# Refining a three-helix-contact minibinder against a bacterial DNA-packaging protein

## Sequences and site

The target is a DNA-packaging protein from Bacillaceae, possibly a single domain of it. The binder is a minibinder of 94 residues.

Target sequence: MNNEIVSNAMEMVKARIGISTSVRDMYLQEIIRSVVTQLEQEQGLSLKSGNSYHLMFIVDFSVWRYQNVDESGAIPRHLQFRMHNLVITGGGNDVQS

Starting design: SEEIEERIEQLEKALEELEEELEELEEKSDVVKKNKEYKKKKKRLEKLIKEFEKVPKKDLEKRLKKINKALGYLVSLIDFLEDLIEEEEEEENQ

Structure prediction before any mutation:
Amino acid sequence: MNNEIVSNAMEMVKARIGISTSVRDMYLQEIIRSVVTQLEQEQGLSLKSGNSYHLMFIVDFSVWRYQNVDESGAIPRHLQFRMHNLVITGGGNDVQS
Amino acid sequence: SEEIEERIEQLEKALEELEEELEELEEKSDVVKKNKEYKKKKKRLEKLIKEFEKVPKKDLEKRLKKINKALGYLVSLIDFLEDLIEEEEEEENQ
Repeated sequence: MNNEIVSNAMEMVKARIGISTSVRDMYLQEIIRSVVTQLEQEQGLSLKSGNSYHLMFIVDFSVWRYQNVDESGAIPRHLQFRMHNLVITGGGNDVQS
Repeated sequence: SEEIEERIEQLEKALEELEEELEELEEKSDVVKKNKEYKKKKKRLEKLIKEFEKVPKKDLEKRLKKINKALGYLVSLIDFLEDLIEEEEEEENQ
């Protein structure tokens, strides 16, 4: 399951960053794995391979980490809000208030 | 575990290949080699690689953490250098 999520995320991350070569693939995979681990182990989210909200957040967060290696500051607010919403709703399509 | 050792080995190969790419970019321009920000970033990269090399080989989790940090910095440094070279080429073509 997590291997499928990582593989799908990899293709989308490469497309957004504009990488066409494979020399960075192992490094990108490590970034994506760290994001998955953070969501599962630090935030308690149960990731599902068919959940597009999970996949798209993993991609967006991974792109941010790749582009901000030296960033010592906080995660951008829009990513913080999306992560919070994912944890609260479990990544469902329906936001119930 | 054996999976983590294999991941580290693959990351080491990536590090070597990307270091060669960095050296090739340096040879394209003398101006790049003398850039102050590049020199500072390169010294930091060398320190990160040295820190990885100091980790005992049996400490797999620490080795994985350190090599990923070095690789991340190396990738960003290559991108920085490619941007500098591209800017230099655009100015020469005017």

Every structure and every outcome described here is computed by a structure prediction model; no assay has measured any of it.

The target site combines a helical stretch, with R24, M26, Y27, E30 and R33 preceded by V23 in a loop, and a second segment formed by Y66, Q67, V69 and D70. It is a mixed surface: greasy and aromatic side chains lie among charged ones of both signs.

The binder meets it mainly with helices 1 and 4. On helix 1, R7 forms a salt bridge with target E30 but also sits near the like-charged R33. Q10 and L11 cover M26, L11 also touches E30, and E17 and L18 rest against V23. On helix 4, N68 contacts E30, L71 contacts Y27, Y73 meets D70, V75 lies against R24 and Y66, and D79 forms a salt bridge with R24.

Each candidate below is compared with the running best, the design that carries all replacements accepted up to that point.

## A14T + D83E

With A14T + D83E, the predicted hold of the binder on the target tightens. Position 14 is on helix 1, where alanine only grazes target V23; threonine grazes M26 as well. Position 83, on helix 4, has no steady contact with the target before or after, and its negative charge is kept. The slightly larger threonine may add a little contact, but the two replacements are not separated. Both are carried forward.

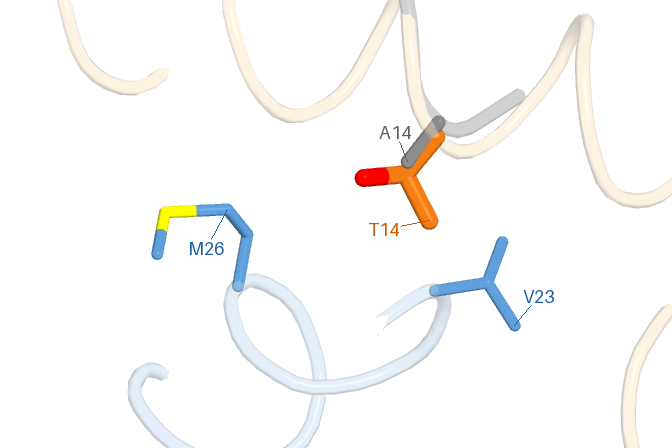
Close-up of A14T, with the old side chain in gray, the new one in orange, and target residues V23 and M26 in blue. Dashes in these pictures mark polar contacts in a single prediction; the discussion ignores those that don't recur across predictions.

## Q10F + E21Y + V75E

As a variant of the running best, Q10F + E21Y + V75E is predicted to be a far weaker binder of the target. Before the change, Q10 on helix 1 covers target M26, E21 on the same helix grazes V23, and V75 on helix 4 lies against R24, Y27 and Y66. Afterwards the model settles on no reliable binding arrangement, so no new contacts can be read. One possible reason is that phenylalanine is too bulky for the place glutamine occupies, but the three replacements cannot be told apart. The running best stands.

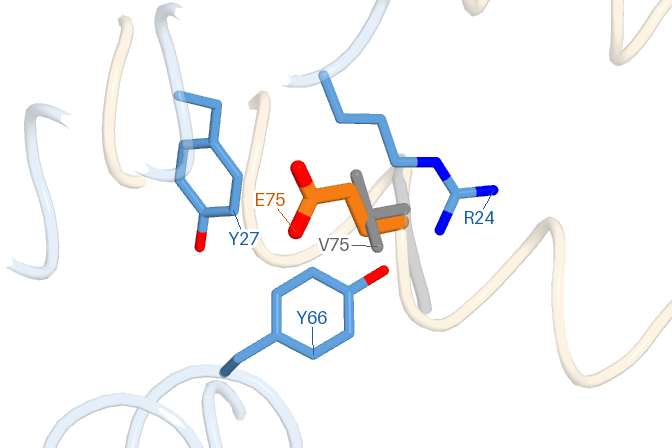
Close-up of V75E, laid onto the earlier design's pose, with target residues R24, Y27 and Y66.

## V75W + D79F

What is modeled in this case is V75W + D79F, and it appears to impair binding to the target severely. Both positions are on helix 4. V75 touches target R24, Y27 and Y66, while D79 forms a salt bridge with R24. The prediction no longer gives a dependable pose. Tryptophan is much larger than valine, and phenylalanine has no charge to offer R24; either could plausibly be responsible. Neither replacement is kept.

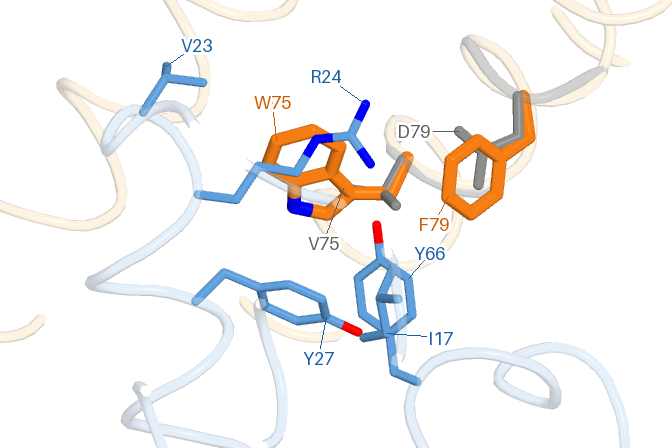
Close-up of V75W and D79F, laid onto the earlier design's pose, with target residues I17, V23, R24, Y27 and Y66.

## L11F + E17I + L71F

Should L11F + E17I + L71F be made, recognition of the target is expected to deteriorate sharply. Here the pose survives. On helix 1, F11 keeps L11's contacts with target M26 and E30 and adds Y27, whereas I17 loses E17's contact with V23. On helix 4, F71 still covers Y27, as L71 does. Elsewhere, R7 no longer lies against R33, nor V75 against Y27. These modest shifts do not explain so large a drop. The running best is unchanged.

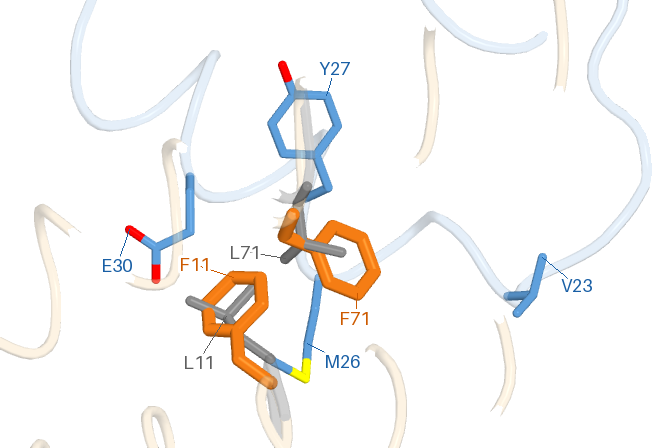
Close-up of L11F and L71F, with target residues V23, M26, Y27 and E30.

## E2K + K54A + V75D

With E2K + K54A + V75D, the hold of the binder on the target is predicted to be about the same. Positions 2, on helix 1, and 54, on helix 3, have no steady contact with the target in either version. At position 75 on helix 4, aspartate gives up valine's contact with Y27 but keeps those with R24 and Y66, adding a salt bridge to R24 and a hydrogen bond to Y66. Meanwhile D79 loses its own salt bridge with R24. One acid seems to take over from the other, which may be why little changes. The replacements are not carried forward.

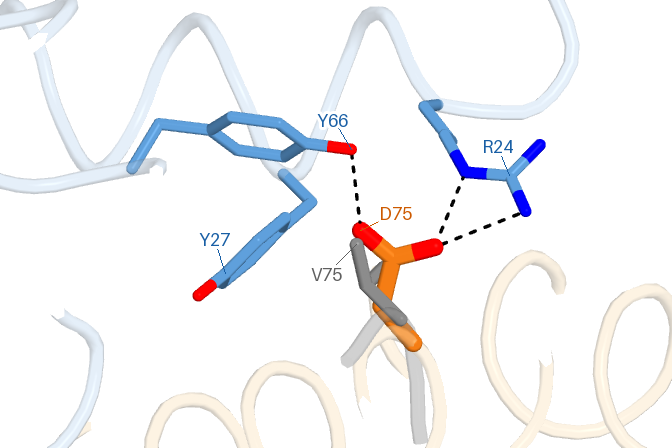
Close-up of V75D, with target residues R24, Y27 and Y66.

## R7F + Q10T + Y73W

As a variant of the running best, R7F + Q10T + Y73W is a far weaker binder of the target in the prediction. On helix 1, R7 pairs with target E30 and also lies against R33, while Q10 covers M26. On helix 4, Y73 lightly touches V69 and D70. With all three replaced, no trustworthy pose emerges. Phenylalanine cannot supply the positive charge that answers E30, a likely contributor, though the other two changes may matter too. The running best stays in place.

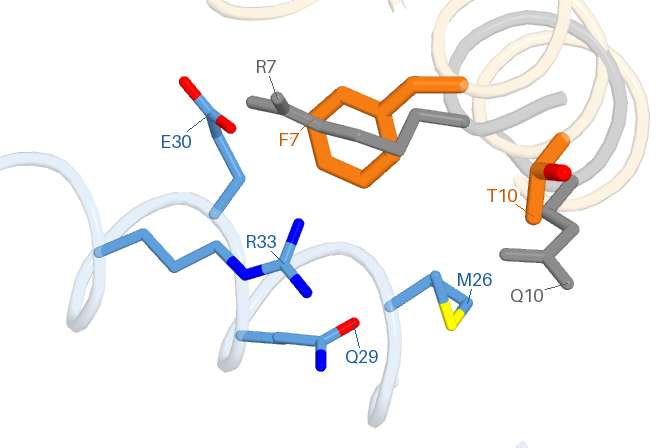
Close-up of R7F and Q10T, with target residues M26, Q29, E30 and R33.

## L11E + E17D + Y73F

What is modeled in this case is L11E + E17D + Y73F, and it appears to impair binding to the target badly. L11, on helix 1, sits against target M26 and E30; E17, further along that helix, touches V23; Y73, on helix 4, grazes V69 and D70. The model finds no convincing arrangement for the new version. Glutamate at position 11 would place a negative charge beside E30 and lose the greasy match to M26, which may be the main harm. None of the three is adopted.

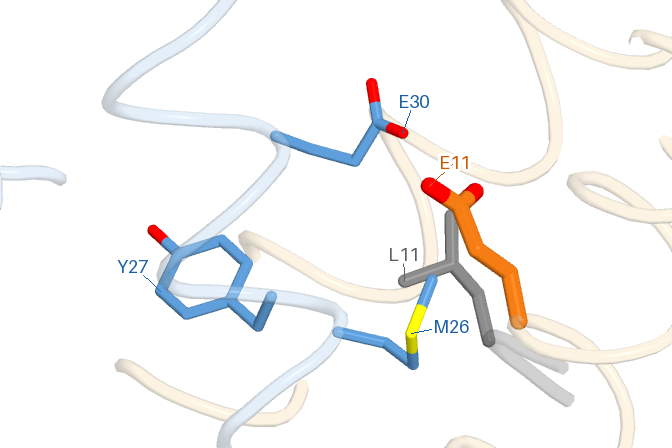
Close-up of L11E, with target residues M26, Y27 and E30.

## L18D + G72Y + I78D

Should L18D + G72Y + I78D be made, recognition of the target is predicted to deteriorate greatly. L18 on helix 1 rests against target V23. On helix 4, G72 lightly touches Y27 and V69, and I78 grazes R24. The replacements leave no pose that can be relied on. A charged aspartate suits V23 poorly, and tyrosine is far bulkier than glycine, so there are at least two plausible causes. The running best remains as it was.

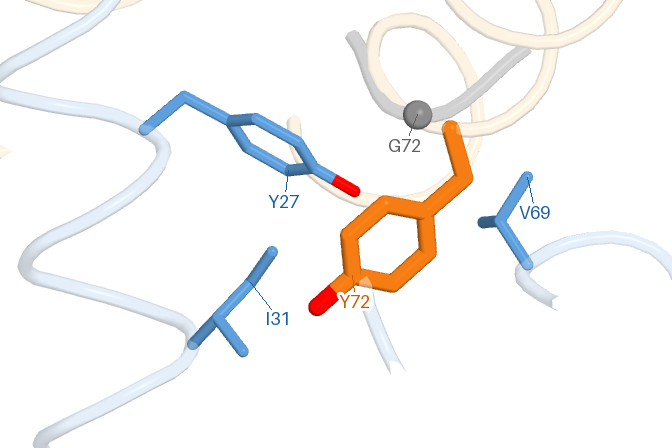
Close-up of G72Y, laid onto the earlier design's pose, with target residues Y27, I31 and V69.

## R7Q + L11N + G72S

With R7Q + L11N + G72S, the predicted hold of the binder on the target loosens greatly. On helix 1, R7 pairs with target E30, and L11 covers M26 and E30; on helix 4, G72 brushes Y27 and V69. The binding arrangement again becomes unreliable. Glutamine is polar but uncharged, so it cannot replace the salt bridge, and asparagine is a poor greasy partner for M26. Which loss weighs more cannot be said. All three are set aside.

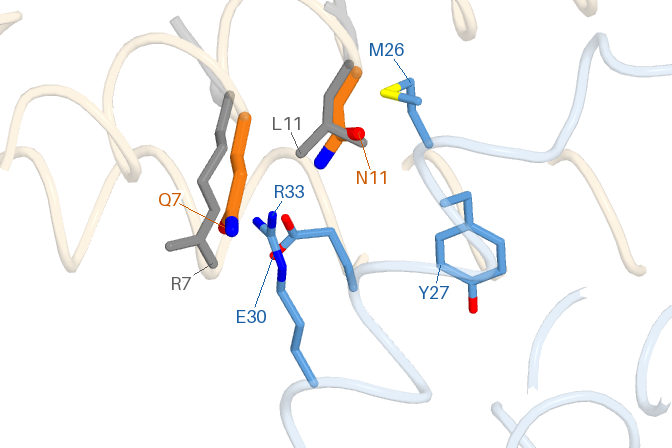
Close-up of L11N and R7Q, laid onto the earlier design's pose, with target residues M26, Y27, E30 and R33.

## L71V + V75A + S76N

As a variant of the running best, L71V + V75A + S76N is predicted to be a stronger binder of the target. All three positions are on helix 4. V71 keeps L71's contact with target Y27. A75 retains only the contact with R24, giving up Y27 and Y66. N76 gains most: where serine merely grazes V69, the asparagine side chain lies against it and hydrogen-bonds to the backbone of Y66.

Nearby, L11 gains Y27, K69 gains V69, and D79 adds a hydrogen bond to Y66, while R7 loses its contact with R33 and E17 its contact with V23. The smaller side chains may let the helix sit more favorably, but no single replacement can take the credit. All three join the running best.

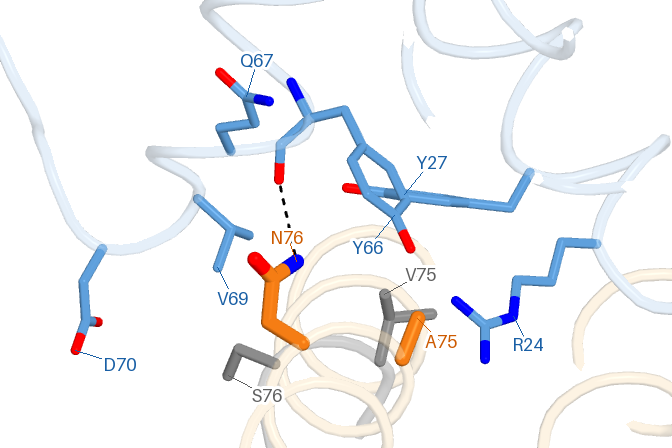
Close-up of V75A and S76N, with target residues R24, Y27, Y66, Q67, V69 and D70.

## L18A + G72Y + N76D

What is modeled in this case is L18A + G72Y + N76D, and it appears to impair binding to the target severely. L18 on helix 1 covers target V23; on helix 4, G72 brushes Y27 and V69, and N76 holds the backbone of Y66 and touches V69. No dependable pose remains. Alanine offers V23 less greasy surface, and tyrosine again puts bulk where glycine was; either may contribute, as may the new charge at position 76. The running best keeps its earlier residues.

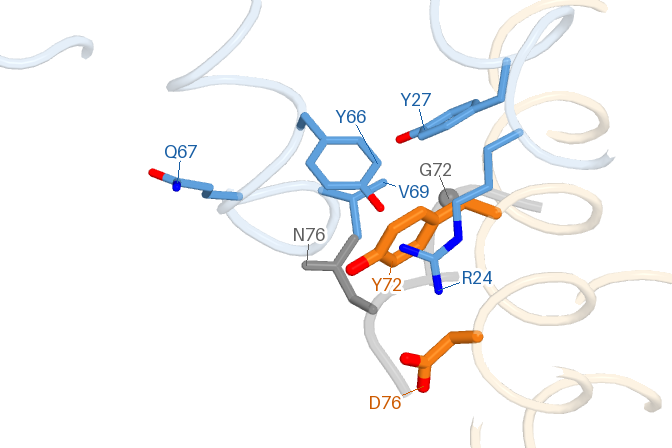
Close-up of G72Y and N76D, with target residues R24, Y27, Y66, Q67 and V69.

## E37K + K62L + Y73F

Should E37K + K62L + Y73F be made, recognition of the target is expected to continue essentially unaltered. Position 37 on helix 3 and position 62 on helix 4 have no steady contact with the target in either form. At position 73 on helix 4, phenylalanine makes the same light contact with V69 and D70 as tyrosine. The hydroxyl group that separates the two residues therefore seems to matter little. The running best is retained.

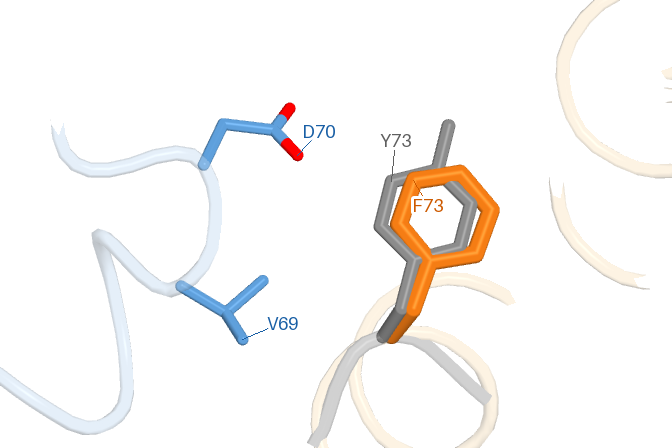
Close-up of Y73F, with target residues V69 and D70.

## E19L + Y73F + L77A

With E19L + Y73F + L77A, the hold of the binder on the target is predicted to be about the same. E19 on helix 1 and L77 on helix 4 lack steady target contacts, and so do their replacements. F73 now lies more firmly against target V69, but K69 loses its contact with V69, and N76 its hydrogen bond to the backbone of Y66. The gain at position 73 may offset those losses. Nothing is carried forward.

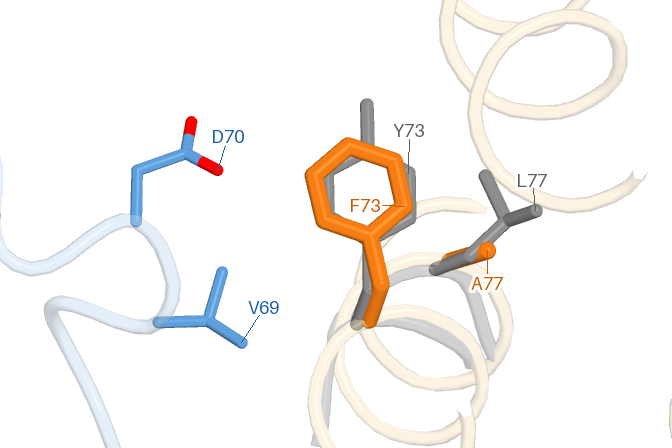
Close-up of Y73F and L77A, with target residues V69 and D70.

## L18F + G72L

As a variant of the running best, L18F + G72L is a far weaker binder of the target, according to the model. L18 on helix 1 covers target V23, and G72 on helix 4 grazes Y27 and V69. The new version yields no reliable pose. Both replacements are greasy, so polarity is not the problem; added size is the likelier one, at either position or both. The running best is left alone.

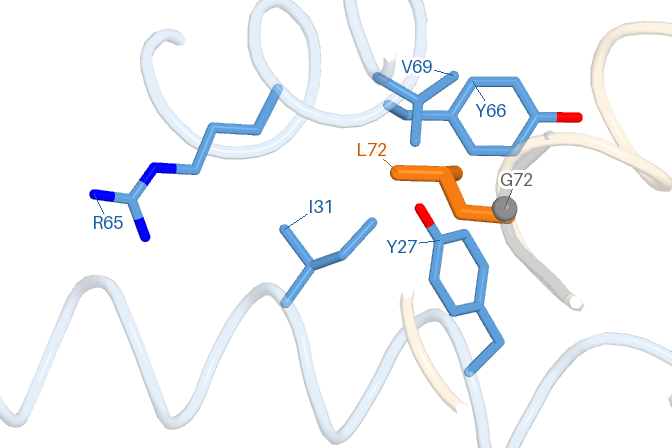
Close-up of G72L, laid onto the earlier design's pose, with target residues Y27, I31, R65, Y66 and V69.

## L11R + L18W + R44S

What is modeled in this case is L11R + L18W + R44S, and it appears to impair binding to the target greatly. On helix 1, L11 covers target M26, Y27 and E30, and L18 covers V23. On helix 3, R44 forms a salt bridge with D70. The prediction loses its well-defined pose. Serine cannot replace the charge that pairs with D70, and arginine is a poor greasy substitute at position 11, but the causes remain entangled. No replacement is accepted.

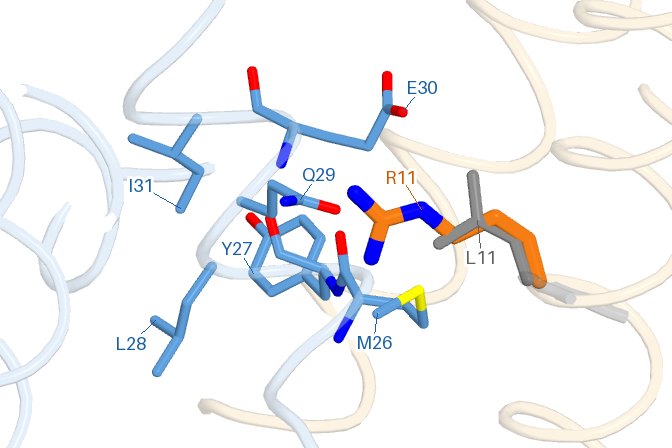
Close-up of L11R, laid onto the earlier design's pose, with target residues M26, Y27, L28, Q29, E30 and I31.

## Y73F + E87K

Should Y73F + E87K be made, recognition of the target is predicted to continue much as before. Both positions are on helix 4. F73 sits more closely against target D70 than Y73 does, but no longer touches V69. Position 87 has no steady target contact, even with its charge reversed. Exchanging one aromatic ring for another seems to be tolerated here. The running best does not change.

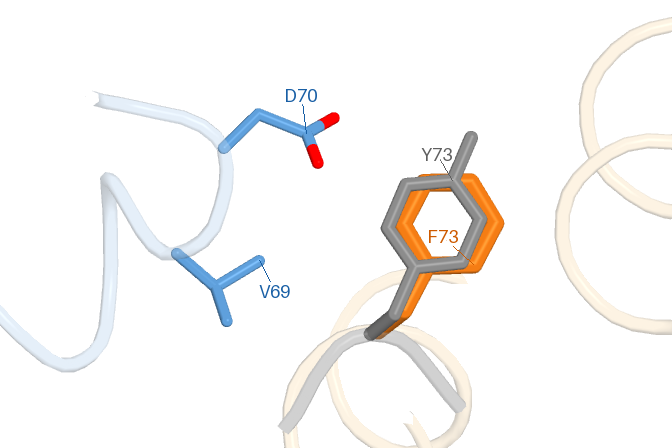
Close-up of Y73F, with target residues V69 and D70.

## Q10I + E21Y + K69N

With Q10I + E21Y + K69N, the predicted hold of the binder on the target loosens greatly, although a pose is still found. On helix 1, I10 only grazes target M26, which Q10 covers, and Y21 settles on V23 where E21 grazes R24. On helix 4, N69 has a fainter contact with V69 than K69. L11 also loses M26 and Y27, while R7, L18 and A75 gain contacts with E30, R24 and Y27 respectively. Weaker cover of M26 may be part of the cause, but the blame cannot be assigned to one replacement. The running best stands.

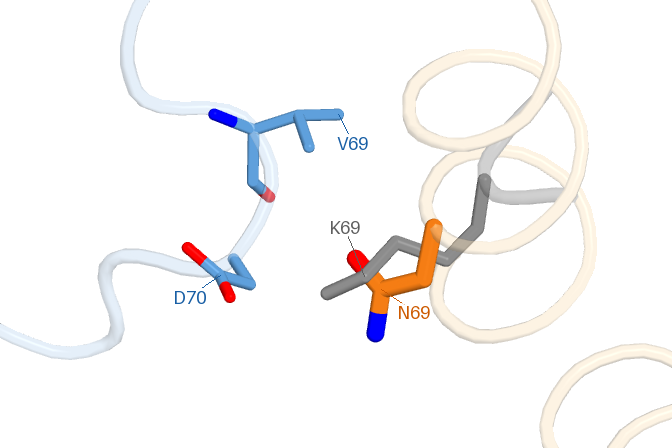
Close-up of K69N, with target residues V69 and D70.

## The overall best

The overall best is the candidate that introduces L71V + V75A + S76N on top of A14T + D83E. It is predicted to bind far better than the starting design, and its modeled interface is confident.

Final design: SEEIEERIEQLEKTLEELEEELEELEEKSDVVKKNKEYKKKKKRLEKLIKEFEKVPKKDLEKRLKKINKAVGYLANLIDFLEELIEEEEEEENQ

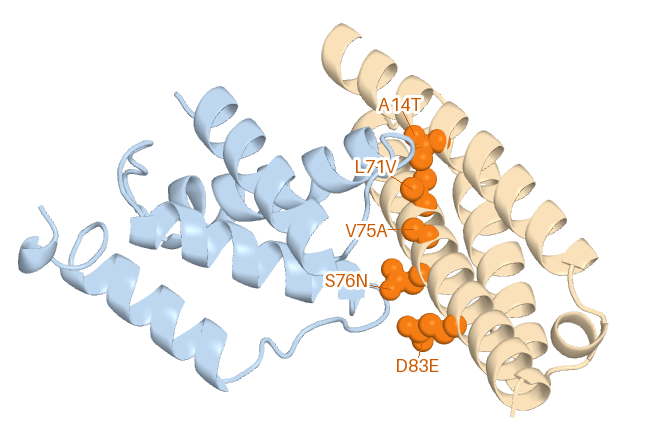
The whole final complex, with the target in pale blue, the binder in pale orange, and the side chains that differ from the start as orange spheres.

## What this target wants from a binder

The predictions favor a binder that sets helices 1 and 4 against the target, with support from R44 on helix 3. On helix 1, they favor a positive charge at position 7 to meet E30, glutamine at position 10 over M26, and leucine at positions 11 and 18 to cover M26, Y27 and V23. Every replacement tried at these four positions accompanies a large predicted loss, though always alongside other changes.

On helix 4, valine at position 71 and alanine at 75 belong to the best candidate, as does asparagine at 76, whose side chain reaches the backbone of Y66. That hydrogen bond is helpful at most, since one candidate loses it and fares about the same. An acid facing R24 also looks useful, whether at position 79 or 75. Position 73 accepts tyrosine or phenylalanine.

The predictions advise against adding any side chain at G72, or bulk such as tryptophan at 75. They also caution against charge at positions 11 and 18, and against losing the positive charge at 7 or 44. These cautions remain provisional, because no candidate tests any of those changes alone.